The target is a SnoaL-like domain-containing protein.

Target sequence: MSPFDGVSPEQFIADFMTSFTDEIVRGEEDPGPIVDRYYTPDMIQIADGVRIDRDKLIAHIRPVRKNLTHYRLEVHEALASGNRIAARFTLHGQMRKKAVATEVHFFGELAADGRMSRAHQLTRALPTGQGGQGGQPAPGKEEA

Starting nanobody, numbered sequentially along the chain: EVQLVESGGGLVQAGGSLRLSCVASGITSKYSYLAWYRQPPGNERDWVATIRGRYTYYADSVKGRFTVSRDNAKNTLYLQMNSLEPEDTATYYCWDYSNKIWGQGTLVTVSS

A model of the two together, with the target as the first chain:
Amino acid sequence: MSPFDGVSPEQFIADFMTSFTDEIVRGEEDPGPIVDRYYTPDMIQIADGVRIDRDKLIAHIRPVRKNLTHYRLEVHEALASGNRIAARFTLHGQMRKKAVATEVHFFGELAADGRMSRAHQLTRALPTGQGGQGGQPAPGKEEA
Amino acid sequence: EVQLVESGGGLVQAGGSLRLSCVASGITSKYSYLAWYRQPPGNERDWVATIRGRYTYYADSVKGRFTVSRDNAKNTLYLQMNSLEPEDTATYYCWDYSNKIWGQGTLVTVSS
């Protein structure tokens, strides 16, 4: 039985990441409860070689909430097997009034209750809307 | 503030069915994460089923027998329990991960 209930892996990751980002950016709720809805208490994420546990993830939410506007998630591809999902997606947005685009290569593992327990990601800054005029990749903050 | 009230428990024969309800009052968002747990007599609370948005998740012991669902218009979480076994005997609790609030519980007793 698939925890994805008949949706594609692409739709699952889009739903997961969009709802998480929406709660972070559009809410005033404390970050802890938000993280607890999406990640297990013992979660570990390796992001660009940096180990992030629950407390570190919570700490990253406040700068994202403060600075990210006009975001859009674009999923390029995803695969799932059992409780594991892999995806390539791009977060487009505006950080401190600067356009940013970050491509993310993501591997995740879900716990039985649908929360992410482990994740690995590599990110790559992409040329932004300045790119229509030969723009430079914006220095990126870590994306959600 | 959120309050959760469970109902629908009772005595049922093995192989029977029950439907539990959990009525939530206060603020629940489309992003809320609600769950059913159960506490067998003399034991710890065990996770049973969870719903987040359109996605549902089940403990292995109940897969295929239990179905969690939500009616957003009524702010009600449901647990449909089929093919009940004596091992399903427990007090069933509704849980809101965001607010860290339990309901009062509803007792289910499954007789052989």
């Amino acid at each position: 039985m698939s925890p994805f209930d008949g949706v594609s892996p692409e739709q699952f990751i889009a739903d997961f990441m969009t709802s998480f980002t929406d709660e972070i950016v559009r809410g005033e709720e404390d970050p802890g409860p938000i993280v607890d809805r999406y990640y297990t208490p013992d979660m570990i994420q390796i992001a660009d070689g940096v180990r992030i546990d629950r407390d570190k993830l919570i700490a990253h939410i406040r700068p994202v909430r403060k600075n990210l506007t006009h975001y859009r998630l674009e999923v390029h591809e995803a695969l799932a097997s059992g409780n594991r999902i892999a995806a390539r997606f791009t977060l487009h947005g505006q950080m401190r009034k600067k356009a940013v685009a970050t491509e993310v290569h993501f591997f995740g593992e879900l716990a039985a209750d649908g929360r992410m327990s482990r994740a690995h990601q590599l990110t790559r800054a992409l040329p932004t809307g300045q790119g229509g005029q030969g723009g430079q990749p914006a220095p990126g903050k870590e994306e959600a | 503030e959120v309050q959760l009230v469970e109902s629908g428990g009772g005595l049922v024969q093995a192989g029977g069915s029950l439907r539990l309800s959990c009525v939530a009052s206060g603020i629940t968002s489309k992003y809320s994460y609600l769950a059913w747990y159960r506490q067998p007599p003399g034991n710890e609370r065990d996770w049973v089923a969870t719903i987040r948005g359109r996605y549902t998740y089940y403990a292995d012991s109940v897969k295929g027998r239990f179905t969690v669902s939500r009616d957003n218009a009524k702010n009600t979480l449901y647990l449909q329990m089929n093919s009940l076994e004596p091992e399903d005997t427990a007090t069933y609790y509704c849980w809101d991960y965001s607010n860290k609030i339990w309901g009062q519980g509803t007792l289910v007793t499954v007789s052989s």

All structures and outcomes here come from computation, and none has been measured in the lab.

Problem: Should a design with Arg54→Lys, Tyr57→Phe and Tyr58→Met be considered a downgrade from the starting nanobody?

Solution: No, it is a predicted upgrade. In CDR2, Lys54 keeps arginine's salt bridge to target Asp15. Phe57 still rests against the target's Pro3, Asp113 and Gly114 and adds its Phe12, a natural partner for a nonpolar ring. Tyr58 only grazed target Ala112, and Met58 makes no lasting contact. Credit cannot be divided among the edits, and all three carry forward into the reference, our best design so far.

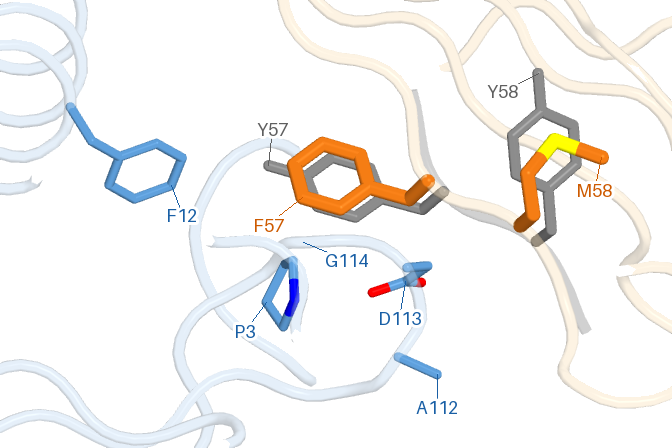
Tyr57→Phe and Tyr58→Met near target Pro3, Phe12 and Ala112, with old side chains gray, new ones orange and target residues blue. Dashes in these pictures mark polar contacts in a single prediction; a bond that most other predictions lack is treated as absent in the text.

Problem: Would a design with Thr50→Ile, Arg52→Lys and Phe57→Asp bind less well than the reference?

Solution: Yes, far less well by prediction, with no reliable pose. In the reference, Thr50 brushes target Asp113, while Arg52 lies against target Phe16 and hydrogen-bonds to the Gly114 backbone. Lysine offers fewer hydrogen-bonding groups, and Asp57 would put a charge where a ring meets target Pro3 and Phe12. Any of the edits could be responsible.

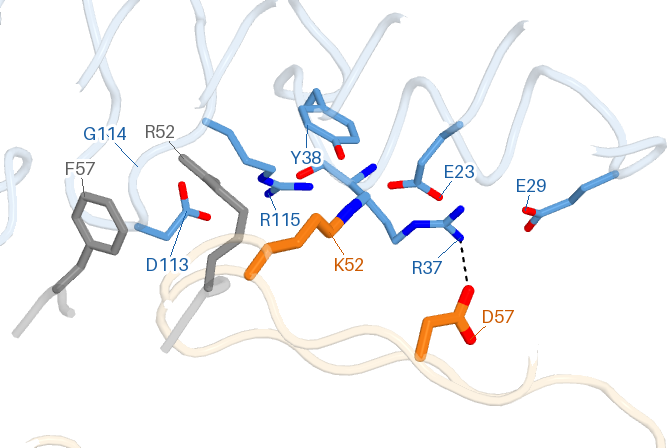
Arg52→Lys and Phe57→Asp, with target Arg37, Asp113 and Gly114.

Problem: How would binding shift with Tyr33→Phe and Phe57→Trp?

Solution: It is predicted to strengthen greatly. Trp57 keeps the old ring's contacts and adds a hydrogen bond to the target's Pro3 backbone, something phenylalanine's side chain cannot do. In CDR1, Phe33 stays against target Arg37 and also reaches Arg115. Binder Thr50 gains a hydrogen bond to the target's Asp113 backbone. Either edit may drive the gain, and both join the reference.

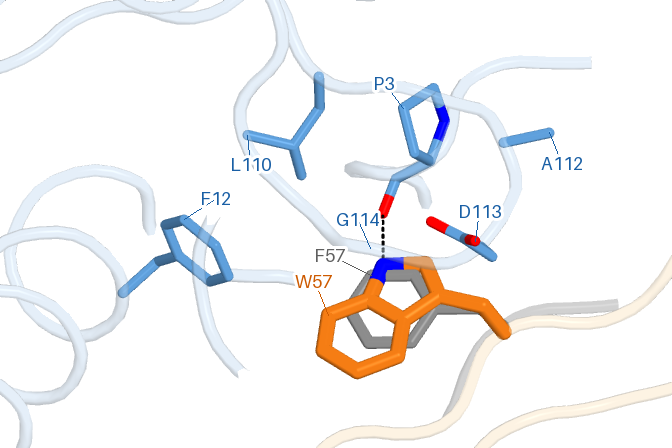
Phe57→Trp beside target Pro3, Phe12, Asp113 and Gly114.

Problem: Does Ser98→Phe leave affinity intact?

Solution: No, predicted affinity drops sharply. This CDR3 serine hydrogen-bonds to target Arg37, whereas phenylalanine only leans on it. Despite some new packing elsewhere, binder Lys54 loses its salt bridge to target Asp15, and binder Tyr55 its bond to the target's Gln11 backbone. The bulky ring may be nudging the whole nanobody out of position.

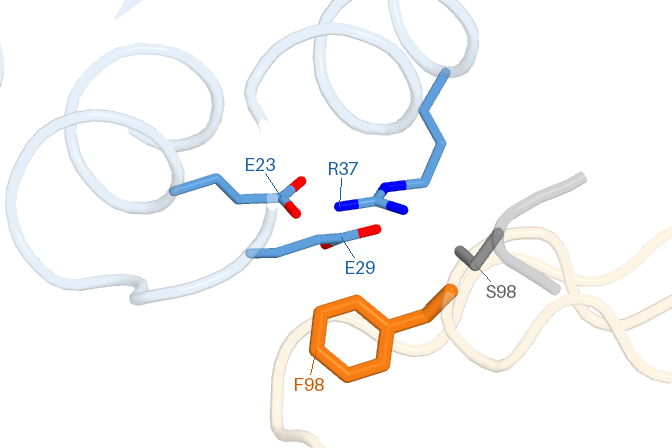
Ser98→Phe with target Glu23, Glu29 and Arg37.

Problem: Does Tyr31→Phe make a better, worse or equivalent binder?

Solution: A much worse one, the model predicts. Tyr31 in CDR1 touches target Ser19, Asp22 and Glu23 and hydrogen-bonds to Asp22. Without the hydroxyl, only the Ser19 contact remains, and binder Arg52 also loses touch with target Tyr38. In this pose, the acidic patch seems to prefer a ring with a polar tip.

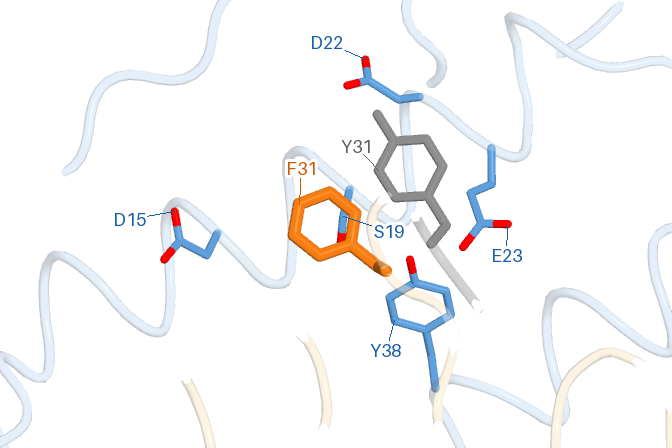
Tyr31→Phe near target Ser19, Asp22 and Glu23.

Problem: Is a design with Tyr55→Met and Ser98→Glu worse at binding than the reference?

Solution: Yes, it is predicted to be far worse, and no convincing complex forms. Tyr55 covers target Val7, Phe12 and Asp15, hydrogen-bonding to Asp15 and the Gln11 backbone. Methionine supplies neither the ring nor the hydroxyl. Glu98 might seem a match for target Arg37, but it is larger than serine, and the paired edits hide its own effect.

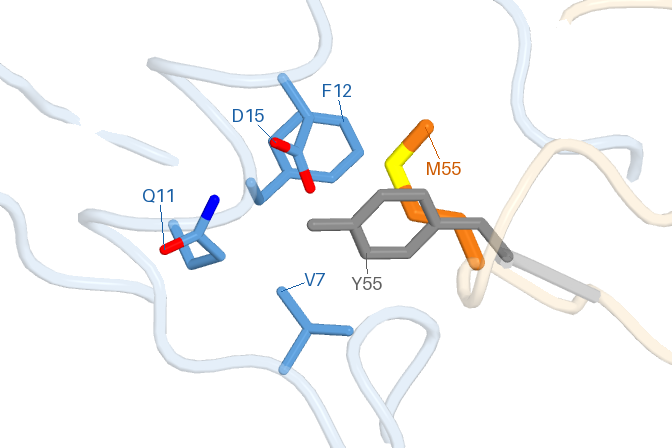
Tyr55→Met with target Val7, Gln11, Phe12 and Asp15.

Problem: Should Thr50→Trp count as a downgrade?

Solution: Yes, a steep predicted downgrade, with no dependable pose. The small Thr50 sits close enough to hydrogen-bond to the target's Asp113 backbone, so there is probably no room for an indole ring.

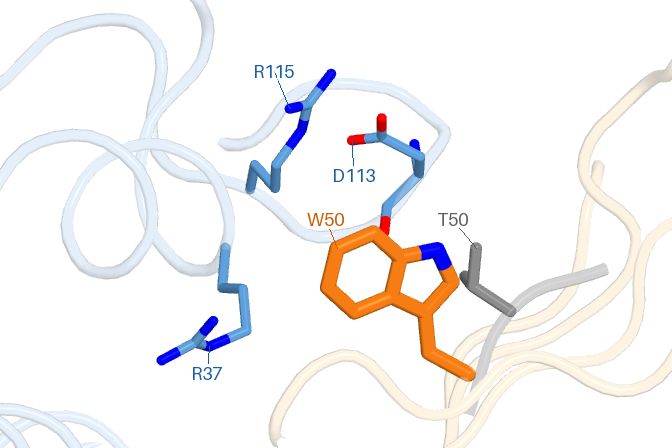
Thr50→Trp near target Arg37, Asp113 and Arg115.

Problem: Would Tyr31→Leu with Ser98→Ala bind less well than the reference?

Solution: Yes, the computed binding is much weaker. Leu31 keeps none of tyrosine's contacts with target Ser19, Asp22 and Glu23. Ala98 still touches target Arg37 but cannot hydrogen-bond to it. The result fits the earlier cost of removing the Tyr31 hydroxyl, though alanine may contribute.

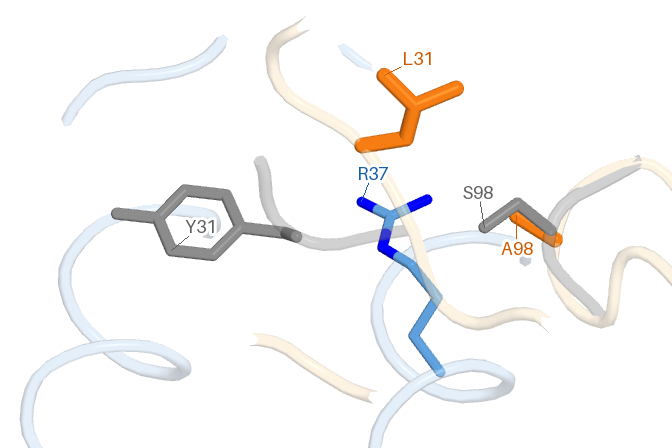
Tyr31→Leu and Ser98→Ala with target Arg37, the old binder overlaid on the new pose.

Problem: How would binding shift with Phe33→Tyr and Tyr97→Trp?

Solution: It is expected to weaken. Tyr33 keeps target Arg37 but loses Arg115. In CDR3, Trp97 spreads from target Arg115 onto Asp36 and Arg37, while binder Thr50 loses its bond to the target's Asp113 backbone. Broader contact does not pay off here, perhaps because two enlarged side chains compete for space around Arg37.

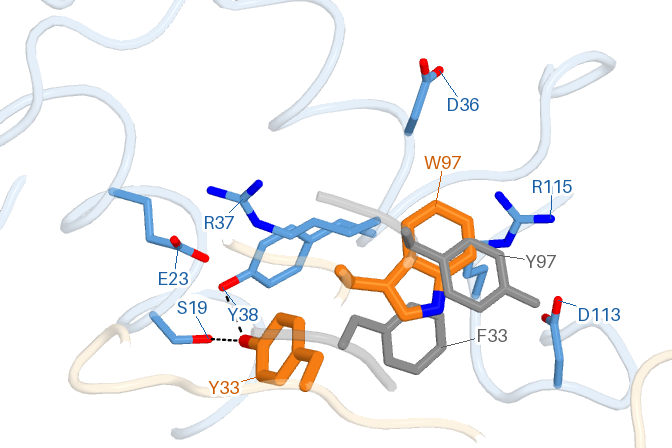
Phe33→Tyr and Tyr97→Trp around target Asp36, Arg37 and Arg115.

Problem: Does Phe33→Ala leave affinity intact?

Solution: No, predicted affinity actually rises, and Ala33 enters the reference. Alanine still touches target Arg37 but gives up Arg115, and binder Thr50 trades its hydrogen bond for simple packing against target Asp113. These contacts do not explain the gain, though the ring is evidently dispensable and removing it may ease crowding.

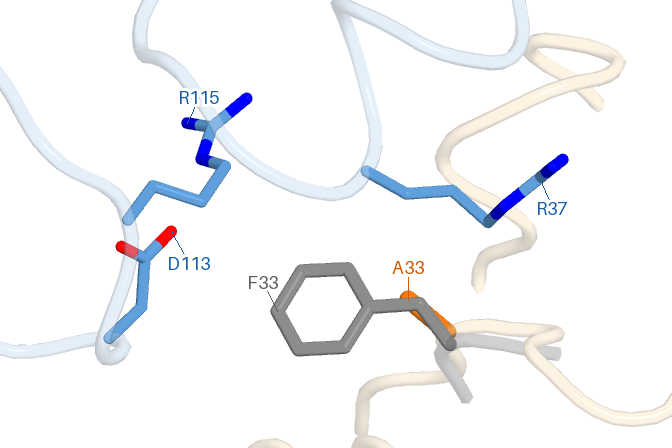
Phe33→Ala with target Arg37, Asp113 and Arg115.

Problem: Is the Tyr97→Ala design a better, worse or equivalent binder?

Solution: A far worse binder, by prediction. In the current reference, Tyr97 hydrogen-bonds to target Asp113 and lies against Arg115, while alanine merely skims Asp36 and Arg115. Binder Lys100 also loses its salt bridge to target Asp36. This ring appears to help hold CDR3 in place.

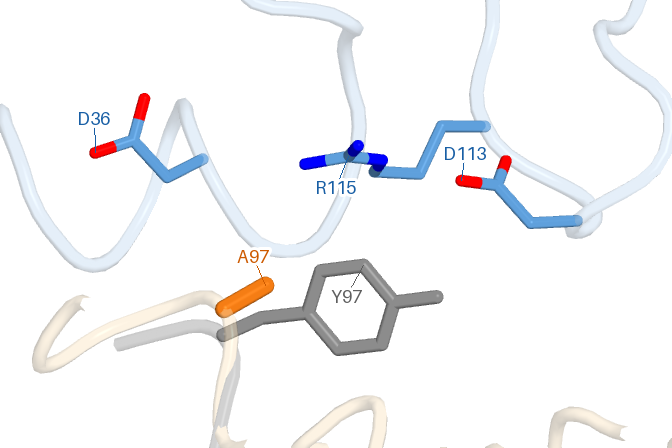
Tyr97→Ala near target Asp36, Asp113 and Arg115.

Problem: Is a design with Ser29→Val and Ser98→Gly worse at binding than the reference?

Solution: No, it is predicted to be better, and both edits carry forward. Val29 in CDR1 gives up a hydrogen bond to target Glu23. Gly98 loses serine's bonds to target Arg37 and the Pro33 backbone, and only grazes those residues. Binder Tyr31 also leaves target Ser19 and Asp22. Such losses cannot account for an improvement. Glycine may let CDR3 settle more comfortably, but neither edit is tested alone.

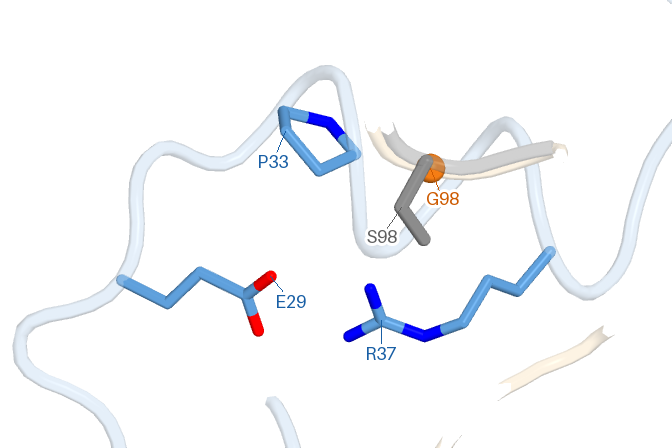
Ser98→Gly beside target Pro33 and Arg37.

Problem: Should Ala33→Glu with Lys54→Ser be considered a downgrade?

Solution: Yes, a large one in the predictions. Glu33 touches target Arg37 as alanine does, without forming the salt bridge their charges might suggest. Ser54, short and neutral, loses the salt bridge to target Asp15. That loss is a plausible cause, although the glutamate could also hurt.

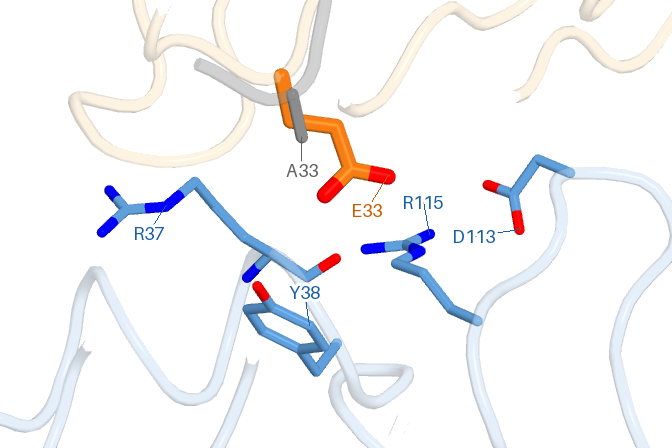
Ala33→Glu with target Arg37, Tyr38, Asp113 and Arg115.

Problem: Would Tyr31→Ile with Gly98→Tyr bind less well than the reference?

Solution: Yes, modelled binding is far weaker. Tyr31 now only brushes target Arg37, and Ile31 has no steady partner. Tyr98 presses on target Pro33, which glycine scarcely reached. The result echoes the earlier ring at binder position 98, though isoleucine may share the blame.

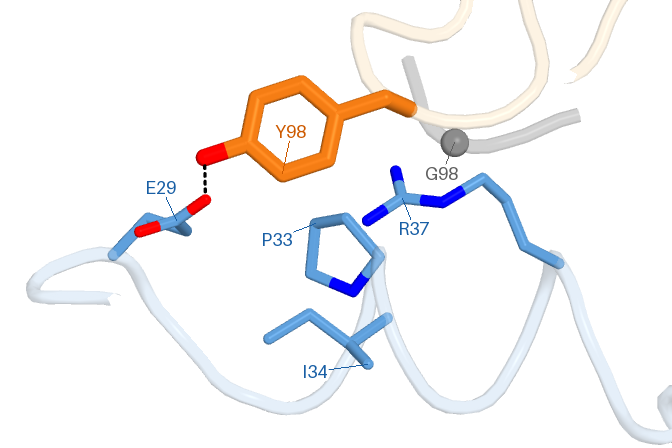
Gly98→Tyr near target Pro33, Ile34 and Arg37.

Problem: How would binding shift with Arg52→Ala?

Solution: It is predicted to weaken drastically, leaving no credible pose. Arg52 lies against target Phe16 and Tyr38 and hydrogen-bonds to the backbones of target Arg37 and Gly114. Alanine can do neither job, which suggests that the long chain and its guanidinium tip anchor the interface.

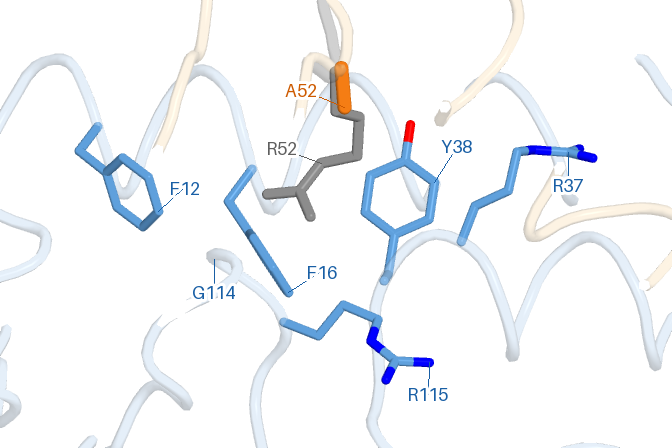
Arg52→Ala with target Phe16, Arg37, Tyr38 and Gly114, the variant overlaid on the earlier pose.

Problem: Does Thr50→Lys leave affinity intact?

Solution: No, computed affinity falls steeply, and no trustworthy pose emerges. Thr50 nestles against target Asp113, which might seem to invite a positive charge. But isoleucine (with other edits), tryptophan and lysine all lose the pose here, pointing to a tight space.

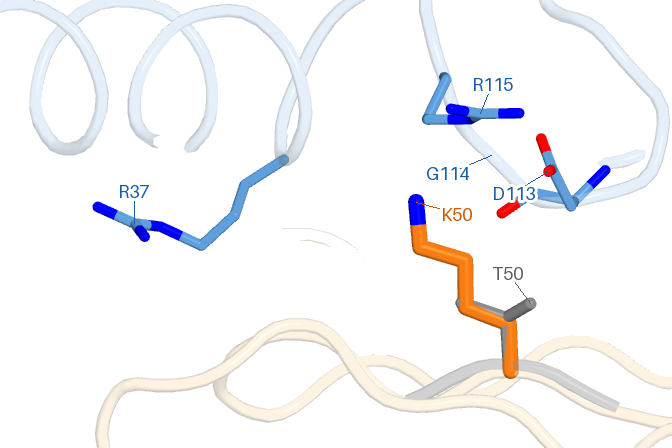
Thr50→Lys near target Arg37, Asp113 and Arg115, the variant overlaid on the earlier pose.

The best design overall carries Ser29→Val, Tyr33→Ala, Arg54→Lys, Tyr57→Trp, Tyr58→Met and Ser98→Gly. It is predicted to bind far better than the start, with a confidently modelled interface.

Final sequence: EVQLVESGGGLVQAGGSLRLSCVASGITVKYSALAWYRQPPGNERDWVATIRGKYTWMADSVKGRFTVSRDNAKNTLYLQMNSLEPEDTATYYCWDYGNKIWGQGTLVTVSS

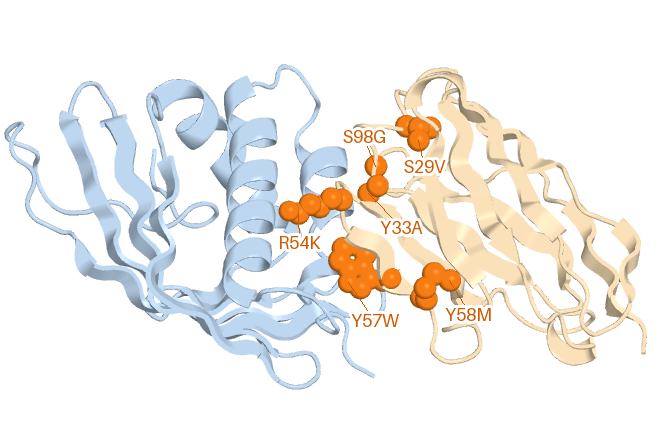
The final complex, with the target pale blue, the binder pale orange and side chains that differ from the start as orange spheres.

For this target, the predictions favor an interface built on CDR2. Binder Arg52 reaches the backbone of target Arg37 and Gly114, a positive residue at 54 pairs with target Asp15, Tyr55 covers target Val7 and Phe12, and Trp57 combines packing with a hydrogen bond at target Pro3. Of these, only Arg52 is tested alone. In CDR3, Tyr97 holds target Asp113 and Arg115 while Lys100 pairs with target Asp36, and framework Trp47 rests on target Ala112 and Asp113.

Around these anchors, the predictions favor small side chains: alanine at binder position 33, threonine at 50 and glycine at 98. They argue against enlarging 50, placing a ring at 98, trimming Arg52 or Tyr97, and replacing Tyr31 with a nonpolar residue, particularly while it reaches target Asp22.